# Refining a nanobody against a T9SS sorting domain

The nanobody covered a patch of strands and one adjoining loop on a T9SS type A sorting domain-containing protein from Bacteroidota. The strands offered hydrophobic side chains flanked by arginines, and the loop offered exposed backbone for hydrogen bonds. All structures and outcomes here were computed by prediction rather than measured, so real binding may differ.

Target sequence: MYLDKESCHIHFGLGARQIQLYNLQGKVIREWLVPQGCIFMDVSLKNLPTGIYLFRVTENQGVKGMRVVKI

Starting nanobody: EVQLVESGGGVVQPGGSLRLSCVASRILSDDSVMAWYRQTPGNQRDWLATIVSPDLKYYADSVKGRFTVSRDNAKNTVYLQMNSLRPEDTALYYCRDLFFDYWGQGTLVTVSS

Predicted complex (target, then binder):
Amino acid sequence: MYLDKESCHIHFGLGARQIQLYNLQGKVIREWLVPQGCIFMDVSLKNLPTGIYLFRVTENQGVKGMRVVKI
Amino acid sequence: EVQLVESGGGVVQPGGSLRLSCVASRILSDDSVMAWYRQTPGNQRDWLATIVSPDLKYYADSVKGRFTVSRDNAKNTVYLQMNSLRPEDTALYYCRDLFFDYWGQGTLVTVSS
């Protein structure tokens, strides 16, 4: 999931409502609301240190997680 | 739904060792990201360690070199090996699934003479 160093392109299902970015300590760093009917978004990782982060996508039926590496 | 159950807490003398276990209700894989925290009365939970993969582990400065996180996917279990324990390590210890944001109920560790 390395679309570019400043942002990340995320795909998800039609029921997605929120995206959260977590650090490895489990702290929410950034969050975005997902517009109704949206199935992908570009989200900014600008000004974050190099490292591993976690995305959490909240959907109507549950939560999905994925790892991302900021270079 | 994920359920996490910590165990292995107890009373130990300073300088001693203890291994905590966290059993998950779902199958753990190398993609699972699990973490350990502890809490003393009147304080918020402190992060201790995160295991991203068998080769990728992170520790708080206060426990680095003394604590080791590991996991056994065949047993759906994450471990926290605690060595060289000090009285200030006395706390309720929690595991957490970072993807799903689930917590266990905690296991008590008391380090006392």

Residues are numbered sequentially along each chain, not by an antibody scheme. Every step mutated the baseline, the best design up to that point.

## The target's L24 loop and L54 strand

Step 1 changed D to Q at position 31 (CDR1), T to A at 50 (CDR2) and L to A at 98 (CDR3), and was far inferior by the score. On the target, D31 had formed a salt bridge with R67, T50 had hydrogen-bonded to the L24 backbone, and L98 had rested on L54. The variant could not be placed reliably, plausibly because it gave up a charge, a hydroxyl and hydrophobic bulk together.

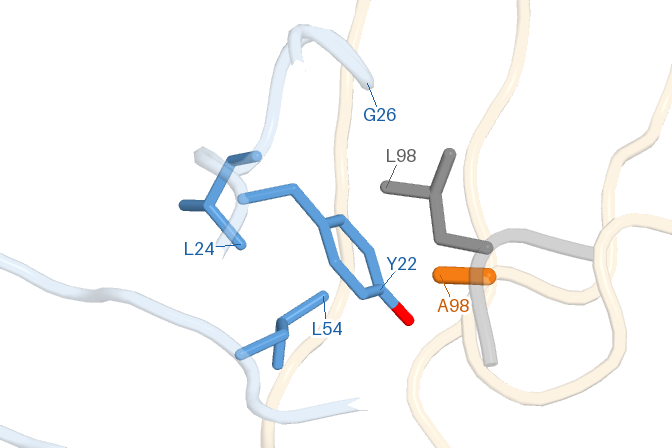
The L to A mutation at position 98 near target Y22, L24, G26 and L54, with the old side chain gray, the new one orange and target residues blue. These views use one predicted model apiece and draw its polar contacts as dashes; some don't hold up in repeat predictions, and the text doesn't count them.

Step 2, T to G at position 50 and Y to R at 58, both in CDR2, proved inferior. Both original residues had engaged target L24, through a hydrogen bond and ring packing respectively. Glycine has no hydroxyl and arginine no ring, which may explain why no dependable pose emerged.

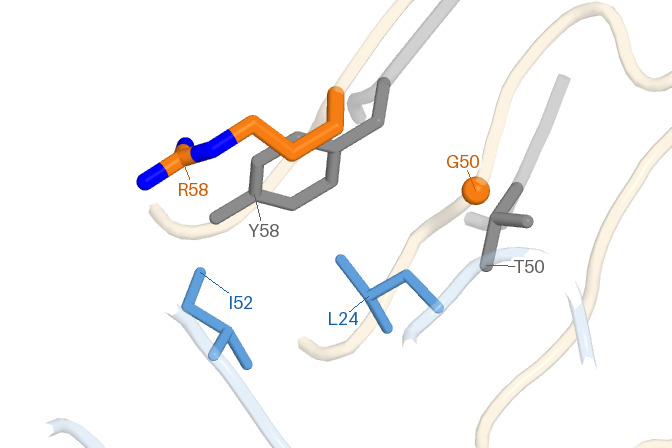
Y to R at 58 and T to G at 50, with target L24 and I52.

Step 3 made two CDR3 mutations, L to I at position 98 and F to M at 99, and scored about level with the baseline. I98 kept the contact with target L54 and added Y22 and G26. M99 covered target L54, G65 and M66 as phenylalanine had, and its backbone bonded to R56. However, the binder's D31 and D101 lost their salt bridges to R67 and R56, perhaps offsetting the gains. The baseline stood.

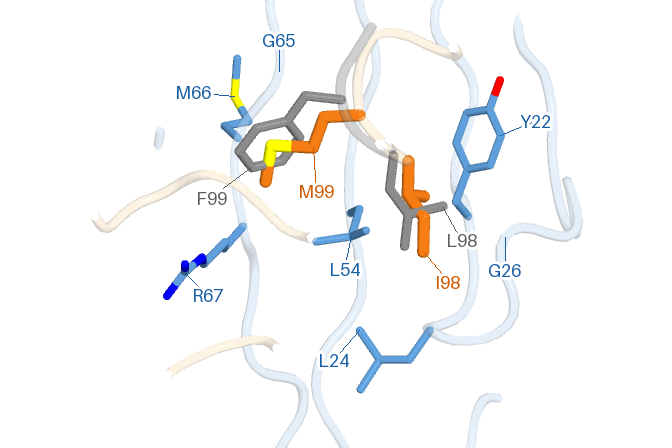
F to M at 99 and L to I at 98, with target Y22, G26, L54 and M66.

In step 4, Y to F at position 58, R to I at 96 (CDR3) and L to R at 98 gave a far inferior design. R96 had lain against target G26 and bonded to its backbone, which an isoleucine side chain cannot do. Position 98 also now carried a charge where leucine had met target L54. Either could have hurt, but the pose was too uncertain to tell.

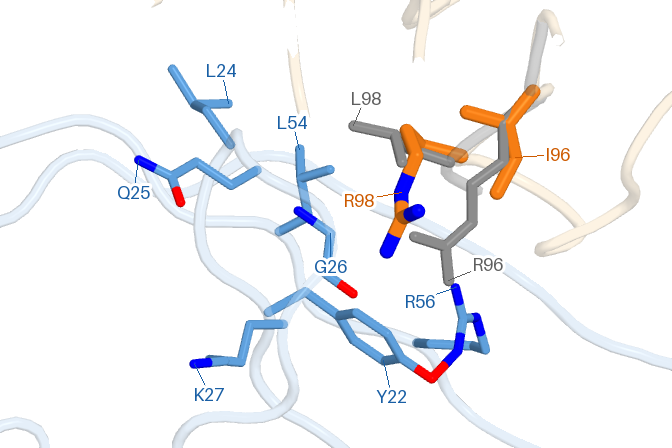
L to R at 98 and R to I at 96, laid onto the earlier design's pose, with target Q25, G26 and L54.

Step 5 combined D to Q at position 31, V to Y at 52 (CDR2) and L to W at 98, and the score was far inferior. The compact V52 had fitted against target L24 and R67, bonding to the latter through its backbone. Two large rings may have crowded the interface while D31's salt bridge was removed, though the model offered no trustworthy arrangement to check.

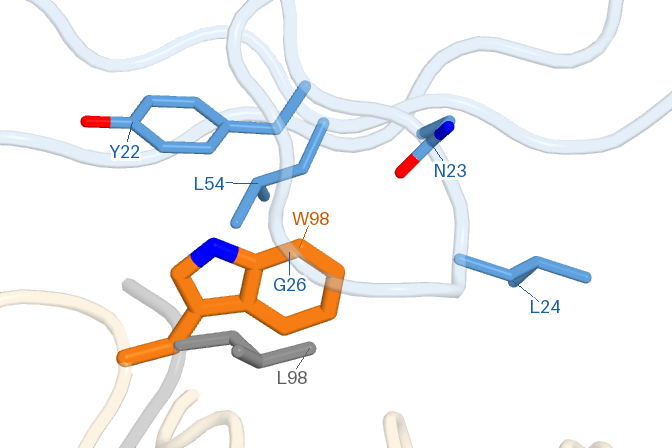
L to W at 98, with target Y22, L24, G26 and L54.

With R to V at position 96 and F to Y at 99, step 6 was also far inferior. Valine could not replace arginine's bond to target G26, and tyrosine added a hydroxyl to the ring that had lain on target L54, G65 and M66. Without a credible pose, the two effects could not be separated.

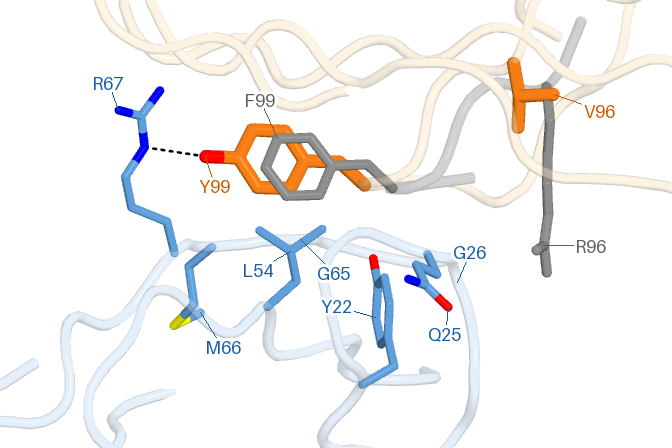
F to Y at 99 and R to V at 96, with target G26, L54, G65 and M66.

Step 7 changed V to P at position 33 (CDR1) and L to I at 98, and was superior by the score. P33 stayed on target L54, while I98 left it for Y22 and G26. The nanobody shifted, and its framework residue W47 gained packing and a backbone hydrogen bond at target L24. Binder V52 traded its packing on L24 and R67 for M66, and D31's salt bridge disappeared.

Proline may have stiffened CDR1 in a useful shape, but neither mutation was tested alone. Both entered the baseline, in which F99 now lay among target Y22, L54, R56, V63 and M66, with a backbone bond to R56.

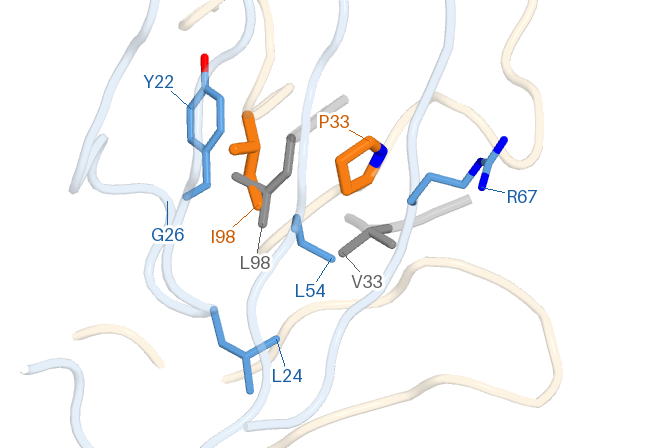
L to I at 98 and V to P at 33, with target Y22, G26 and L54.

## The target's strands from R56 to R67

Step 8 tried P to I at position 33, Y to F at 58 and F to G at 99, with a far inferior result. I33 still met target L54 and added M66, and F58 kept tyrosine's contacts with L24 and I52. G99 retained only the backbone bond to R56, so the missing ring seemed the likeliest cause.

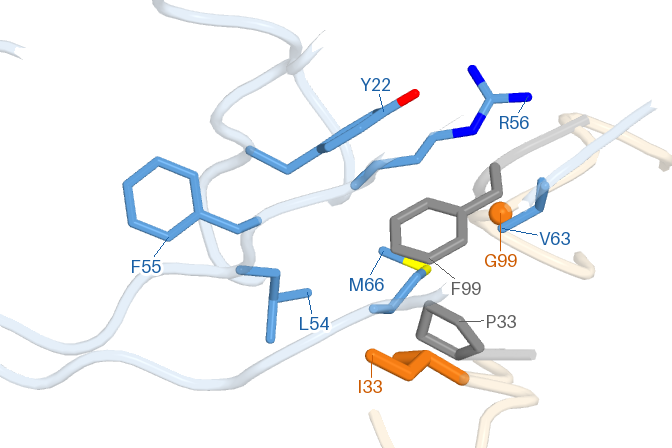
F to G at 99 and P to I at 33, with target Y22, L54, R56, V63 and M66.

Step 9 introduced D to L at position 31, V to Y at 52 and F to V at 100 (CDR3), and was inferior. Y52 exchanged target M66 for L54 and a bond to the G65 backbone. But L31 only grazed G65 where aspartate had rested on M66, and V100 lost phenylalanine's contact with target V63. Those losses apparently outweighed the new bond.

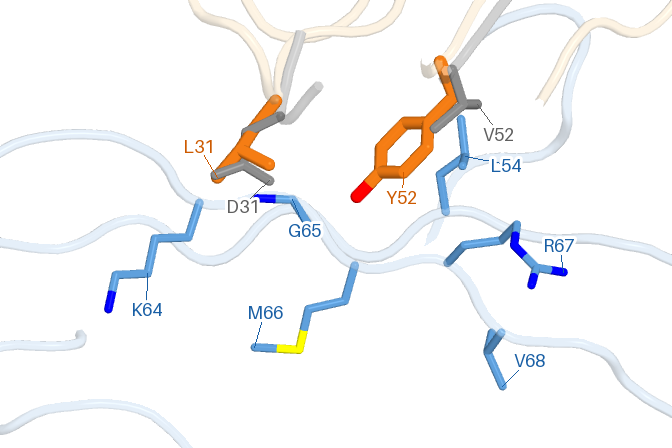
V to Y at 52 and D to L at 31, with target L54, G65 and M66.

After D to E at position 31 and F to Y at 100, step 10 came out superior. E31 gave up the packing on target M66 and merely brushed V63 through M66. Y100 kept a ring on V63 and added a hydrogen bond to its backbone, the more evident explanation, although an untested one. Both mutations were carried forward.

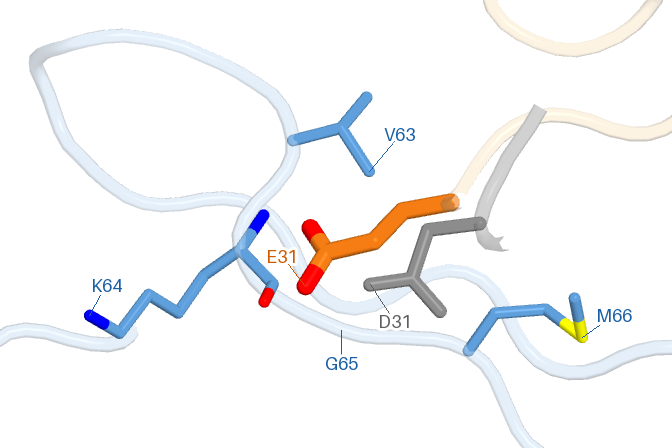
D to E at 31, with target V63, K64, G65 and M66.

Step 11, E to H at position 31 and F to K at 99, scored as far inferior. H31 made no lasting contact. K99 kept the backbone bond and lay along target V63, G65 and M66, but lost the packing on Y22, L54 and R56. A flexible, positive chain probably suited this largely hydrophobic site beside an arginine poorly.

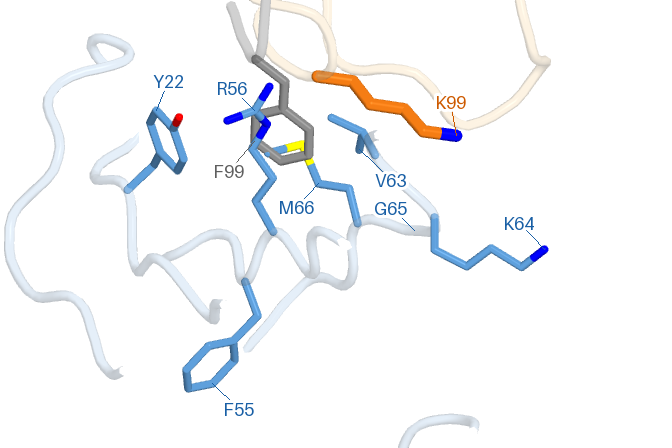
F to K at 99, with target Y22, R56, V63, G65 and M66.

Step 12 reversed E to D at position 31 and changed P to S at 33, and the variant was far inferior. D31 lost glutamate's light contacts, and S33 scarcely reached target L54. Since aspartate had been tolerated in step 7, suspicion fell on the small, polar serine, which lacked proline's rigidity and hydrophobic surface.

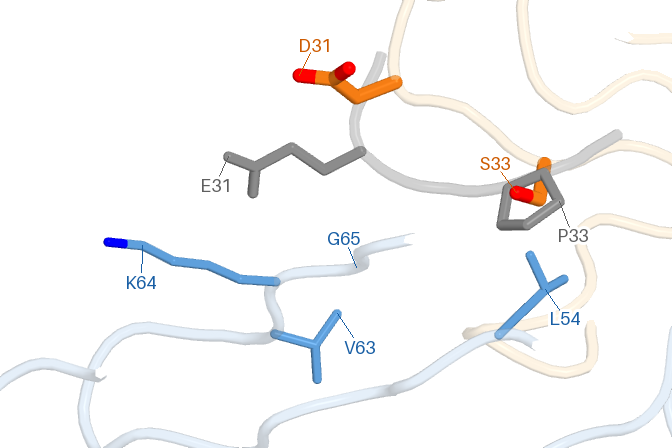
E to D at 31 and P to S at 33, with target L54, V63, K64 and G65.

## The target's Y22, I52 and their neighbors

In step 13, I to L at position 98 and F to L at 99 made the design far inferior. L98 formed backbone bonds to target Y22 and R56 but lost isoleucine's packing on Y22 and G26. L99 packed only against V63, and binder W47 came away from target L24. Hydrophobicity alone seemed insufficient, with shape mattering too.

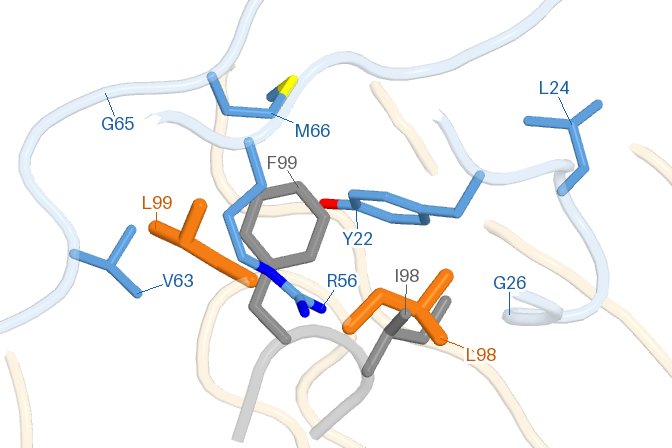
F to L at 99 and I to L at 98, with target Y22, G26, R56 and V63.

Step 14 paired Y to L at position 58 with F to L at 99 and was likewise far inferior. L58 held target L24 but not I52, and L99 packed only on R56 and G65. The pose moved and W47 again lost L24, suggesting that the two rings had helped seat the whole nanobody.

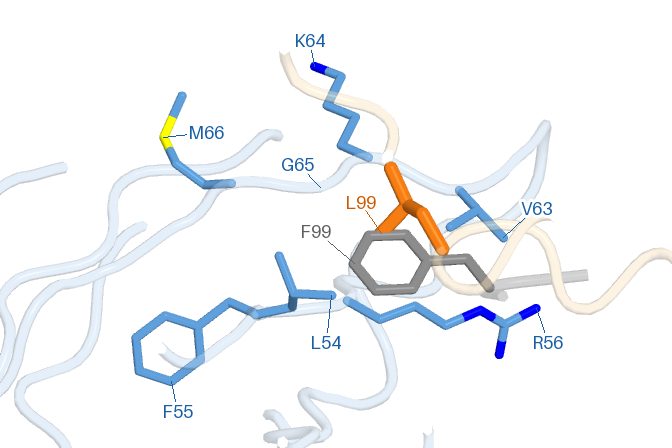
F to L at 99, with target L54, R56, V63 and G65.

Far inferior too was the design from step 15, with E to L at position 31, I to W at 98 and F to N at 99. It put a bulky ring where isoleucine had fitted target Y22 and G26, and a polar amide in phenylalanine's hydrophobic site. Both were plausible liabilities, but no convincing complex was predicted.

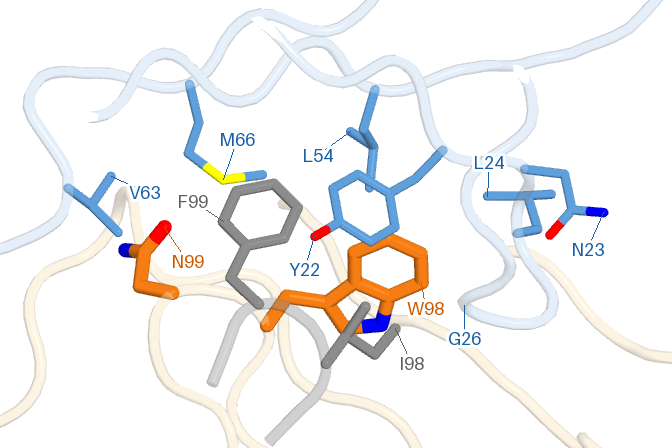
I to W at 98 and F to N at 99, with target Y22, G26, L54 and V63.

Step 16 changed E to H at position 31, Y to V at 58 and F to I at 99, and was far inferior by the score. H31 found no stable partner, V58 fell short of target I52, and I99 packed only on V63 and M66. As in step 14, replacing both rings coincided with W47 leaving target L24.

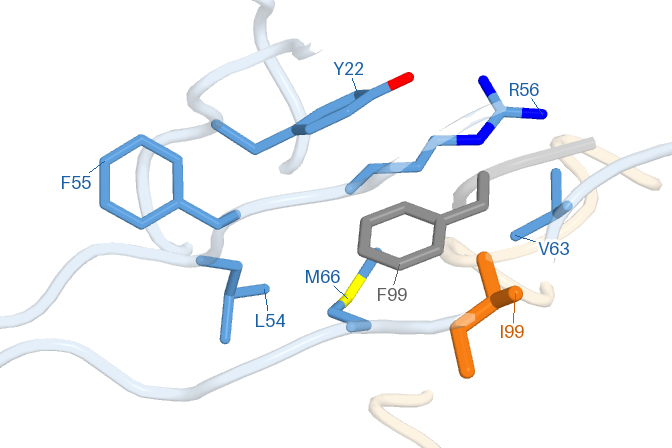
F to I at 99, with target Y22, L54, R56, V63 and M66.

Step 17 combined E to H at position 31 with two CDR2 mutations, L to N at 56 and K to P at 57, and proved superior. Where glutamate had only skimmed the target, H31 packed on K64 and bonded to the G65 backbone. Position 56 traded a faint touch on target V68 for one on R67, and 57 remained out of steady contact. Binder Y58 gained a hydrogen bond to R67, while V52 and F99 left M66.

Proline may have reshaped CDR2 to present Y58. Histidine had made no steady contact in steps 11 and 16, both lacking F99, so its role probably depended on its surroundings. All three mutations were kept.

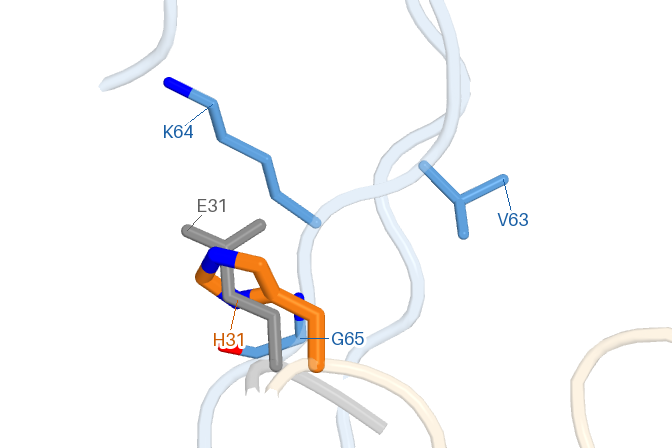
E to H at 31, with target V63, K64 and G65.

## The whole interface

The step 17 design was the best overall, far superior to the start by the score and with a confidently predicted interface. It carried H31, P33, N56, P57, I98 and Y100.

Final nanobody: EVQLVESGGGVVQPGGSLRLSCVASRILSDHSPMAWYRQTPGNQRDWLATIVSPDNPYYADSVKGRFTVSRDNAKNTVYLQMNSLRPEDTALYYCRDIFYDYWGQGTLVTVSS

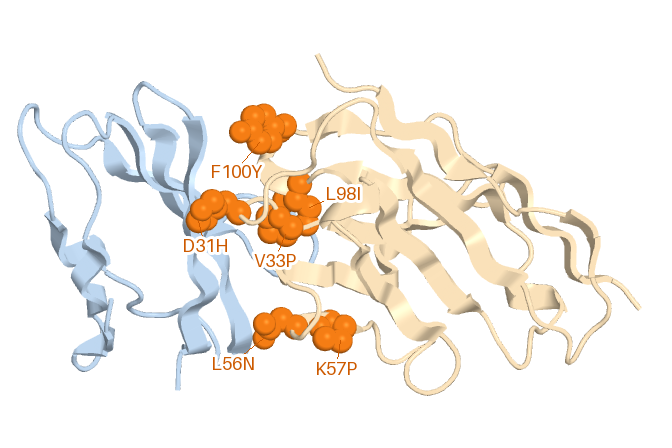
The final complex, with the target pale blue, the nanobody pale orange and side chains that differ from the start as orange spheres.

On the target's strands, the predictions favor phenylalanine at binder position 99, spanning Y22, L54, R56, V63 and G65. Around it they favor isoleucine at 98 against Y22 and G26, compact proline at 33 on L54, tyrosine at 100 on V63 and, in this setting, histidine at 31 beside K64 and G65.

At the target's loop, they favor side chains that hydrogen-bond to backbone: binder W47 and T50 to L24, Y37 to Q25, and R96 to G26. Tyrosine at 58 links target L24, I52 and R67.

The predictions argue against small, polar or aliphatic replacements at 99, where only methionine was tolerated, in the starting background. They also disfavor tryptophan or charge at 98, serine at 33, and removing the hydrogen-bonding side chains at 50 and 96. Because mutations always came in groups, these preferences remain inferences about individual positions.